The starting design was a 71-residue helical minibinder that lay against a largely helical face of a HepT-like domain-containing protein from Kuenenia. All structures and binding outcomes described here came from computation, and none was measured.

Target sequence: MASSLPARCGTTRGTQADRKNKEEWGEMDKGKFTVLKADIDAQIREIENIYAKLEERRQEENRPTGIESIAYQLHNLYCAFEDLFKIVANTFENNIPNKASYHVELLKRMAISIEGIRPSLMSQESYALLENLRSFRHLFRHAYSYELGARKVRIVIEDSSKRKDIYRKDINTFLDSFLC

Starting binder sequence: SSDVRKMAENAIETLRLIEESGRYPELMEQLIALLERALEEDDEEGMRRISDAVLDADDDEEYQEVIERFQ

Predicted complex (target, then binder):
């Protein structure tokens, strides 16, 4: 039975489906998983700190200095997500055969499953938010003026605030695929 | 696909905002023209590759490298 459904943690039933799920993604070394989870948890803490700063600074969005402060933290937010992606990429993607054929951008790679290596890290919903943040970081780094950025900054902070918890659900689903 | 077109359109919007800020106007115009050509020709691989290369560029030298690669 080739079941791709999430298996219950095998407390009372070690079924054929549970064994097959572990074989599809490989049973991860317990030490490696412990390090991965610790690194991910630490990076989530950094992301949550930046979200907290965004919440505080949102009260100033009607002032130019407030907009600039929010824009800086939105830039930092994507940088912190990118560091999370690098943790995952460094854990799973160093040994992909024919690596030259995987010149897919880092964020996009996190939204796809790499067969036999790892499931996707991000849902399509998280990916859409993160694409907007990636584009905003590029704008922030390269533009001189923030008058045009005020409207864009407000759009991006509104979207980020409304959807800030989705990535944690995605990460939990990702980590669970290696357990039980 | 509409996802790849949205990616290219988002990249164009970002480049136009940089151009409106007054930085790199000739590079922005050339990069936008590359993406607009990919959209006009329905070149989905071009849309994806150019968009990613643009959003990964760290400076004006890398922008110029993107132009040279895809022109």
């Amino acid at each position: 039975m080739a079941s791709s459904l999430p298996a219950r943690c095998g407390t009372t039933r070690g079924t054929q489906a549970d064994r097959k799920n572990k074989e599809e993604w490989g049973e991860m070394d317990k030490g490696k998983f412990t390090v991965l989870k610790a690194d991910i948890d630490a990076q989530i803490r950094e992301i949550e700190n930046i979200y907290a700063k965004l919440e505080e600074r949102r009260q100033e969005e009607n002032r130019p200095t407030g907009i600039e402060s929010i824009a800086y933290q939105l830039h930092n937010l994507y940088c912190a997500f990118e560091d999370l992606f690098k943790i995952v990429a460094n854990t799973f993607e160093n040994n992909i055969p024919n690596k030259a054929s995987y010149h897919v951008e880092l964020l996009k790679r996190m939204a796809i499953s790499i067969e036999g290596i790892r499931p996707s890290l991000m849902s399509q919903e998280s990916y859409a938010l993160l694409e907007n943040l990636r584009s905003f970081r590029h704008l922030f780094r390269h533009a001189y003026s923030y008058e045009l950025g005020a409207r864009k900054v407000r759009i991006v902070i509104e979207d980020s605030s409304k959807r800030k918890d989705i990535y944690r659900k995605d990460i939990n689903t990702f980590l669970d695929s290696f357990l039980c | 696909s509409s996802d790849v077109r949205k990616m290219a359109e988002n990249a164009i919007e970002t480049l136009r905002l940089i151009e409106e800020s007054g930085r790199y106007p000739e590079l922005m115009e050339q990069l936008i023209a590359l993406l607009e050509r990919a959209l006009e020709e329905d070149d989905e691989e071009g849309m994806r590759r150019i968009s990613d290369a643009v959003l990964d560029a760290d400076d004006d030298e890398e922008y110029q490298e993107v132009i040279e690669r895809f022109q």

On the binder's first helix, T14, L17 and I18 gathered around target L139, and E13 paired with target K152. S21 and R23 reached the loop around target Y144. From the third helix, D52 and D56 formed salt bridges with target R134, while L55 rested on target R134 and H138. Every mutation below was in the binder and was judged against the reference, the best design up to that point.

With D3F+K6F, binding was expected to fall far below the reference. Neither first-helix residue had made steady contact with the target, and the mutant could not be placed reliably. Two exposed aromatics in place of charges may have disturbed the helix, but their effects could not be separated.

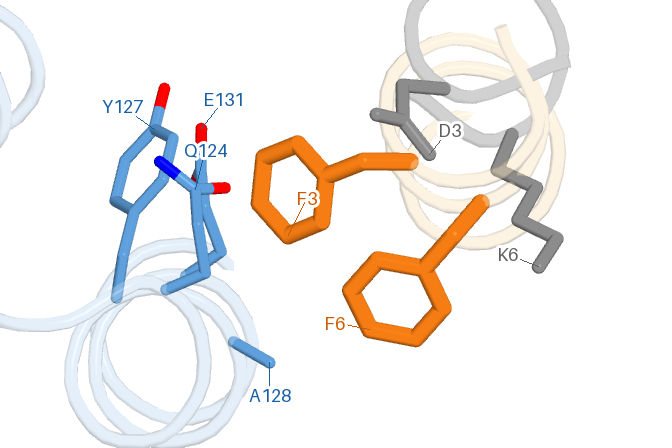
D3F+K6F with target Q124, Y127, A128 and E131; old side chains are gray, new ones orange and target residues blue. Here and below, any dashes link polar atoms that lie close in one sampled model; the text follows the consensus of the predictions, so the two can differ.

The affinity of K6F+M7R probably sank below the reference. M7 had only grazed target E131 and R134, and the mutant's position was too uncertain to show what arginine did there. K6F, shared with the previous mutant, was a suspect, though it was not tested alone.

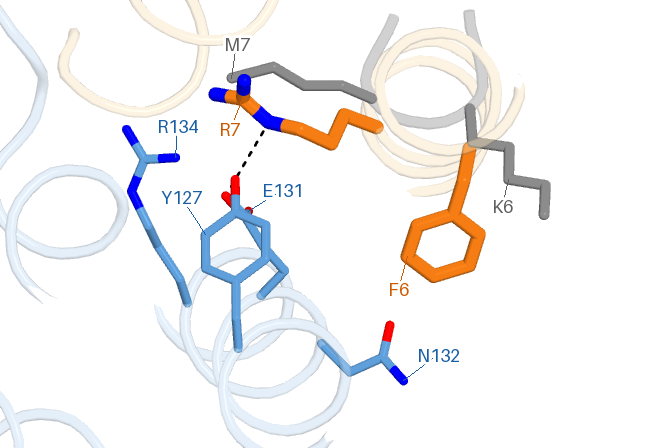
K6F+M7R with target Y127, E131, N132 and R134.

Predicted binding after L31A deteriorated sharply. L31, on the second helix, had no steady target contact, yet the mutant had no dependable placement. Shortening the leucine may have weakened the binder's own packing.

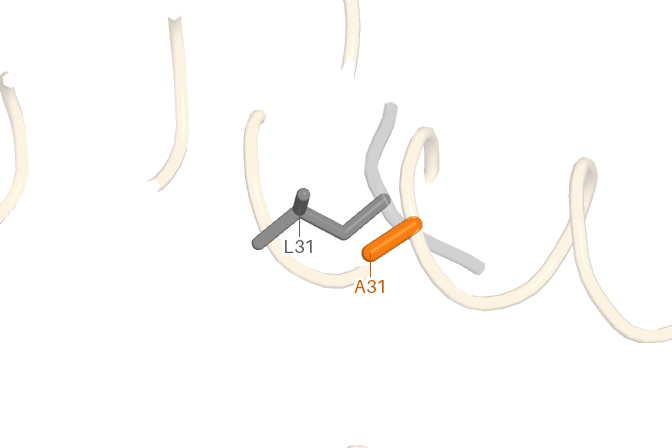
L31A, with no target residue near enough to draw.

Once A11L+T14D was introduced, binding was expected to increase, and this mutant became the reference. T14 had packed against target H138 and L139, whereas D14 formed a salt bridge with target K152. L11 brushed target H138, which alanine had not. Elsewhere, binder E13 gained a salt bridge to target R151 and binder D58 one to target R141, while binder L55 lost its backbone hydrogen bond to target H138. Better charge pairing plausibly helped, although neither mutation was isolated.

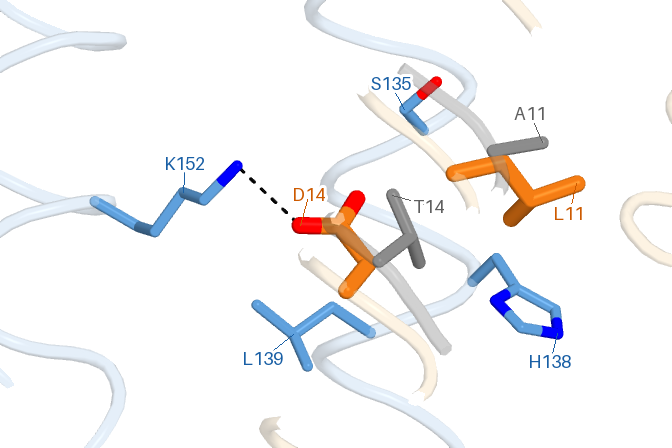
A11L+T14D with target S135, H138, L139 and K152.

The affinity of D14Y+R48L probably dropped far below the reference. Tyrosine removed the charge that paired with target K152, and no trustworthy binding position emerged. Leucine removed a possible repulsion between R48, on the third helix, and target K108, but any benefit was hidden.

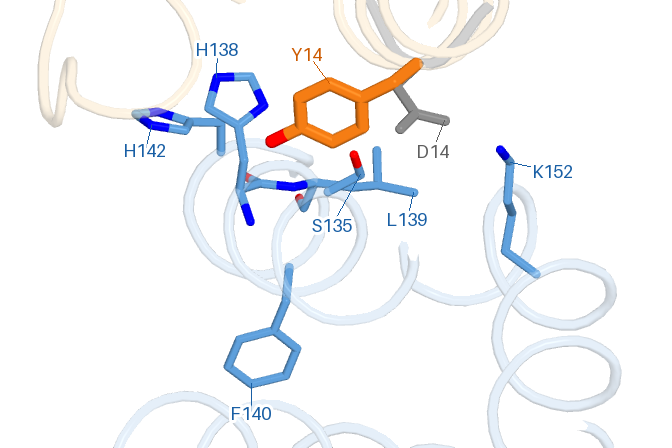
D14Y laid onto the earlier design's pose, with target S135, H138, L139, F140, H142 and K152.

Modelled binding after D3F+M7R improved, and both mutations were carried forward. Where D3 had made no steady contact, F3 packed against target Y127, A128 and E131. R7 replaced methionine's glancing touch with a salt bridge to target E131, despite lying near the positive target R134. Together they appeared to extend the interface along the first helix. Both had fared poorly beside K6F, which deepened suspicion of that mutation, although the reference had since changed.

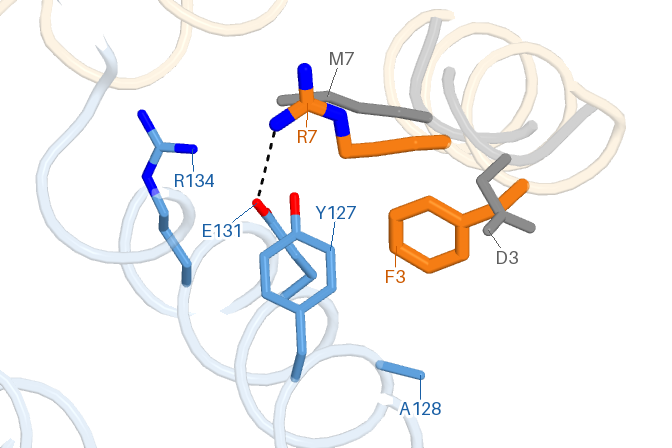
D3F+M7R with target Y127, A128, E131 and R134.

With D14N+S51I, binding was expected to decrease greatly. D14 had packed on target L139 and paired with target K152, while S51, on the third helix, had no steady partner. The mutant's placement was uncertain. Asparagine keeps aspartate's shape without its charge, so losing the salt bridge was a plausible cause, though S51I could not be excluded here.

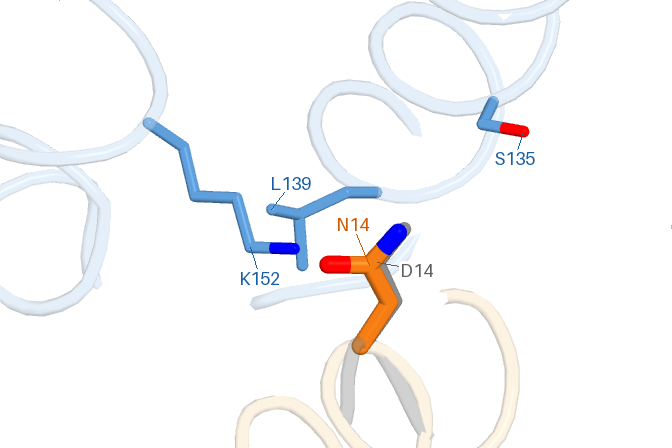
D14N laid onto the earlier design's pose, with target S135, L139 and K152.

The affinity of R48E probably stayed level with the reference, and the mutation was not kept. R48 had no steady contact in this reference, and glutamate formed a salt bridge with target K108. An exposed pair at the rim may gain little over contact with water.

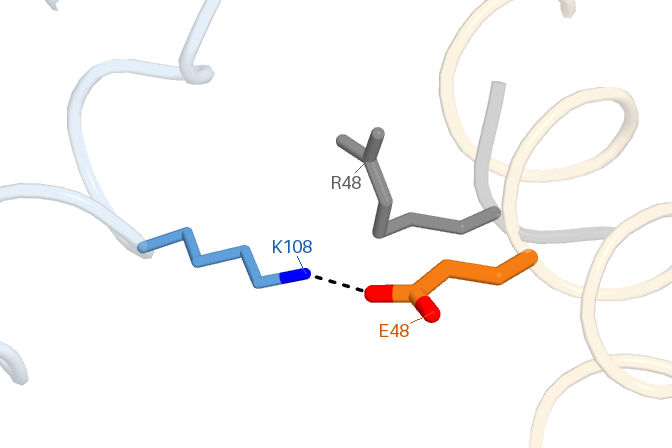
R48E with target K108.

Computed binding after L55W deteriorated severely. Leucine had fitted against target R134, S135 and H138, and with tryptophan the binder found no convincing position. The large ring was probably too bulky for this central site.

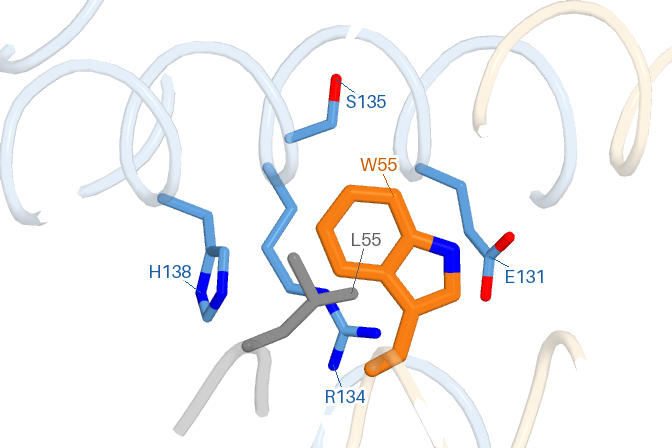
L55W with target E131, R134, S135 and H138.

Once G22L+D52Y was introduced, binding was expected to fall steeply. G22, in the loop after the first helix, had just skimmed target Y144. D52 had paired with target R134, though it also sat near the acidic target E105 and E131. No reliable complex was obtained. Losing that salt bridge or the glycine's freedom to turn could each have been responsible.

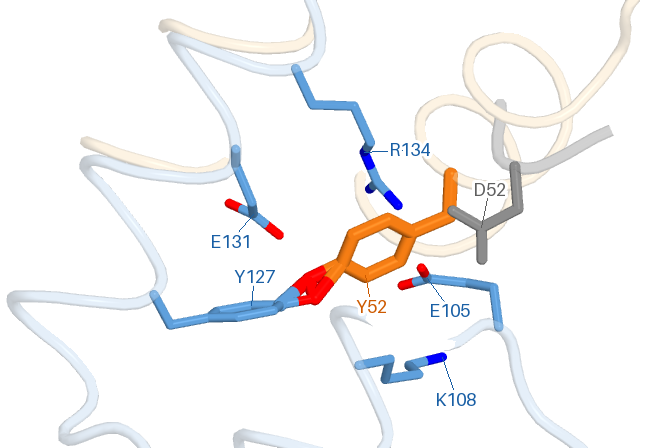
D52Y with target E105, K108, Y127, E131 and R134.

The affinity of A57E probably fell below the reference. This loop residue kept its backbone hydrogen bond to target H142, and glutamate added no contact. Elsewhere, binder S21 lost its hydrogen bond to the backbone of target Y144, and binder L17 and D52 lost packing on target K152 and E105, respectively. This suggested a small shift in seating.

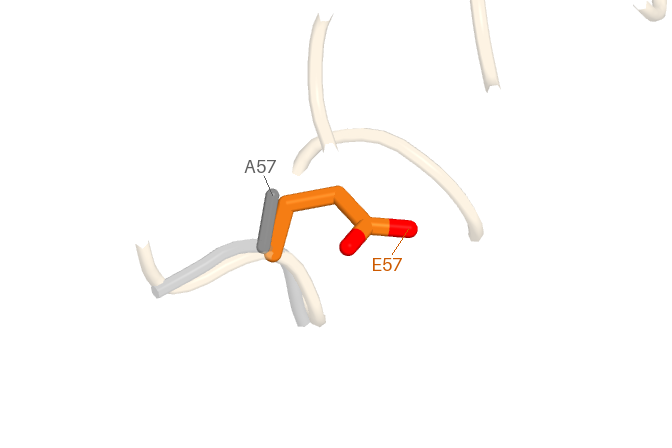
A57E, with no target residue close enough to show.

Predicted binding after S21A+R48K worsened greatly. Serine had packed on target A143 and Y144 and bonded to the latter's backbone, while alanine only grazed them. K48 put a positive charge near target K108. Binder E13 also lost its bridge to target R151, and binder L17 and I18 lost some packing. Both ends of the interface changed, so neither mutation could be blamed alone.

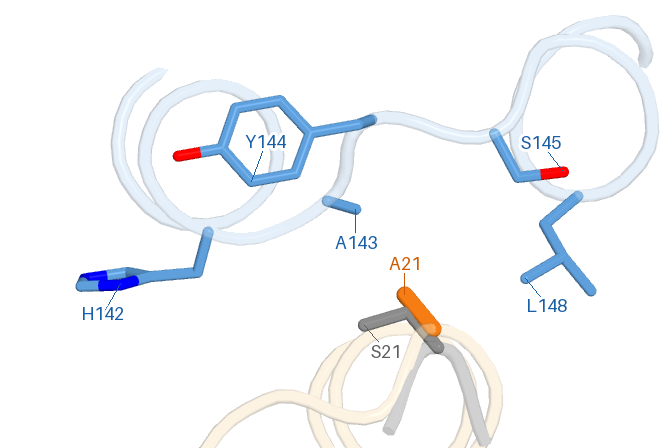
S21A with target H142, A143, Y144, S145 and L148.

With I18F, binding was expected to drop far below the reference. Isoleucine had nestled against target L139, H142 and A143, and the mutant could not be positioned with confidence. Phenylalanine is also hydrophobic, so size and shape were the likelier problem.

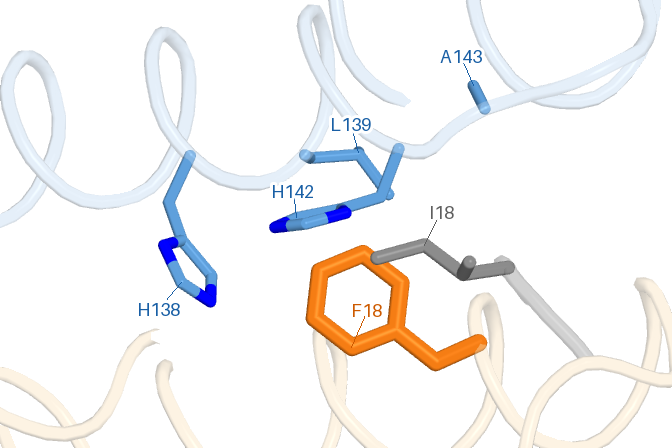
I18F with target H138, L139, H142 and A143.

The affinity of E13R+D56H probably sank far below the reference. E13 had bridged to target R151 and K152, and D56 to target R134. Reversing one charge and neutralizing the other presumably undermined pairing from both helices, and the mutant had no credible placement.

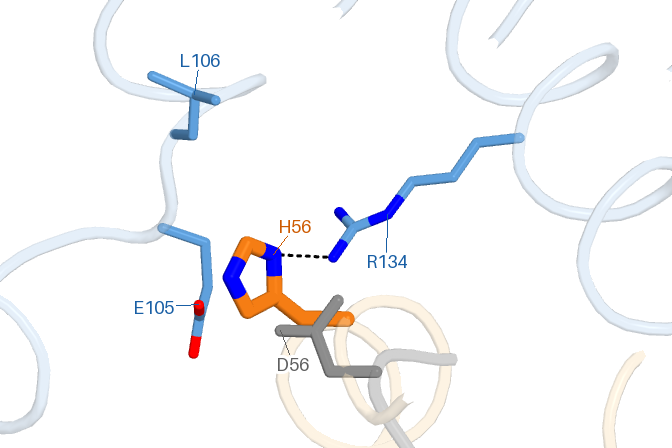
D56H with target E105, L106 and R134.

Modelled binding after S51I improved, making it the reference. Neither serine nor isoleucine touched the target steadily, and binder S21 lost its hydrogen bond to target Y144, so the contacts did not explain the gain. Isoleucine may have firmed up the binder's own packing. The result also pointed to D14N as the liability in their earlier pairing.

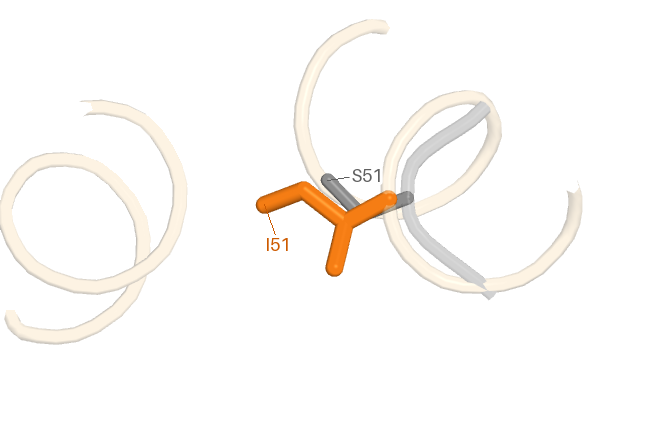
S51I, with no target residue within drawing range.

Once E19A+S21A was introduced, binding was expected to stay level, and the reference was retained. Position 19 made no steady contact before or after. A21 packed on target A143, which serine had only brushed in this reference, while binder R23 lost contacts with target R141 and Y144. With the serine's hydrogen bond already gone, there was perhaps little left to lose.

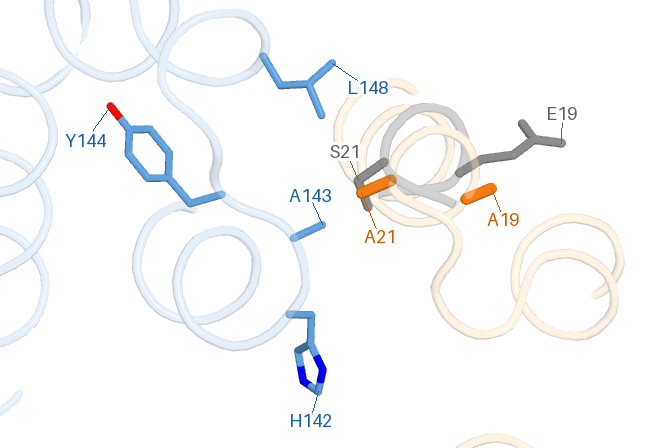
E19A+S21A with target H142, A143, Y144 and L148.

The affinity of F3M+L17E probably fell far below the reference. M3 kept none of phenylalanine's packing on target Y127, A128 and E131. E17 still touched target L148 but lost leucine's contact with target L139, and binder N10 and E13 both let go of target K152. Thinning two hydrophobic contacts at once likely loosened the first helix.

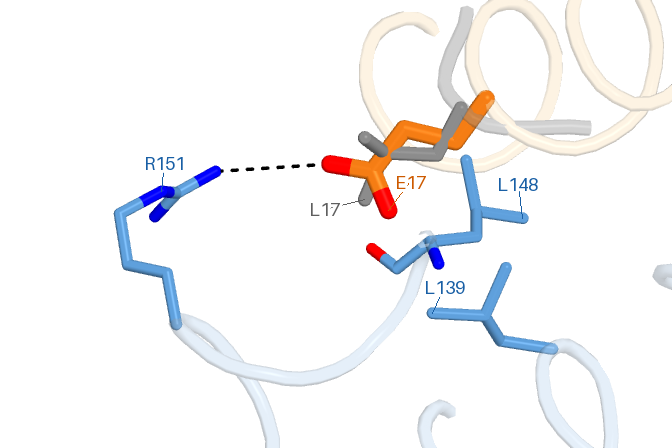
L17E with target L139, L148 and R151.

Predicted binding after Y24F+L55K deteriorated sharply, leaving no well-defined complex. Y24, in a loop, had only skimmed target H142 and lost just a hydroxyl. Lysine put a positive charge where L55 had packed against target R134, S135 and H138. That seemed the likelier cause, given the poor result with L55W, but it was not isolated.

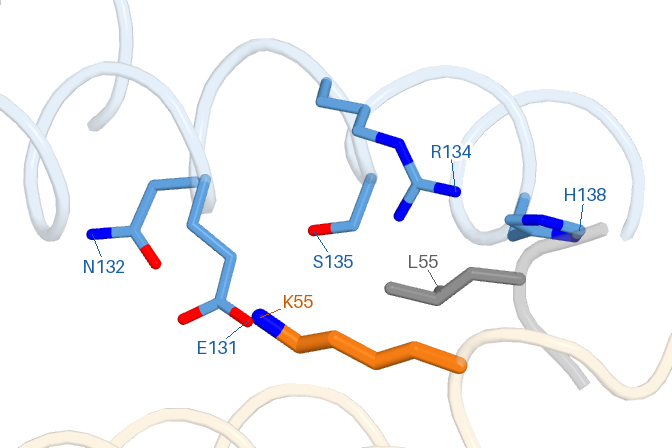
L55K with target E131, N132, R134, S135 and H138.

The best design overall combined D3F+M7R+A11L+T14D+S51I. It had a confidently modelled interface and was predicted to bind far better than the starting design.

Final binder sequence: SSFVRKRAENLIEDLRLIEESGRYPELMEQLIALLERALEEDDEEGMRRIIDAVLDADDDEEYQEVIERFQ

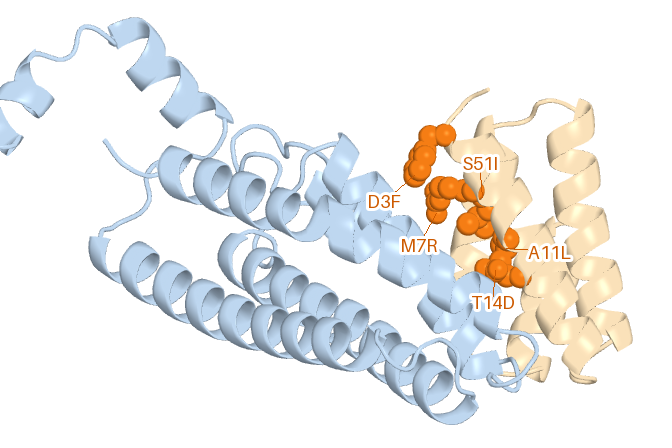
The final complex, with the target pale blue, the binder pale orange and side chains that differ from the start as orange spheres.

The predictions favored a binder with closely fitting aliphatic side chains at the center: L17 and I18 around target L139, and L55 against target R134, S135 and H138. Around them, they favored acids, with E13 and D14 facing target R151 and K152, D52 and D56 facing target R134, and D58 facing target R141. Near the binder's N-terminus, aromatic F3 beside target Y127 and basic R7 beside target E131 were favored as a pair. Hydrogen bonds from binder R23, V54, A57 and Y63 to target H138, R141 and H142 completed the interface, and isoleucine was preferred at binder position 51 despite making no steady contact.

The predictions argued against larger aromatics at binder positions 18 and 55, glutamate at 57 and trimming L31. On the weaker evidence of paired mutations, they also disfavored K6F, charges at 17 or 55, and removing the acids that face the target's basic residues.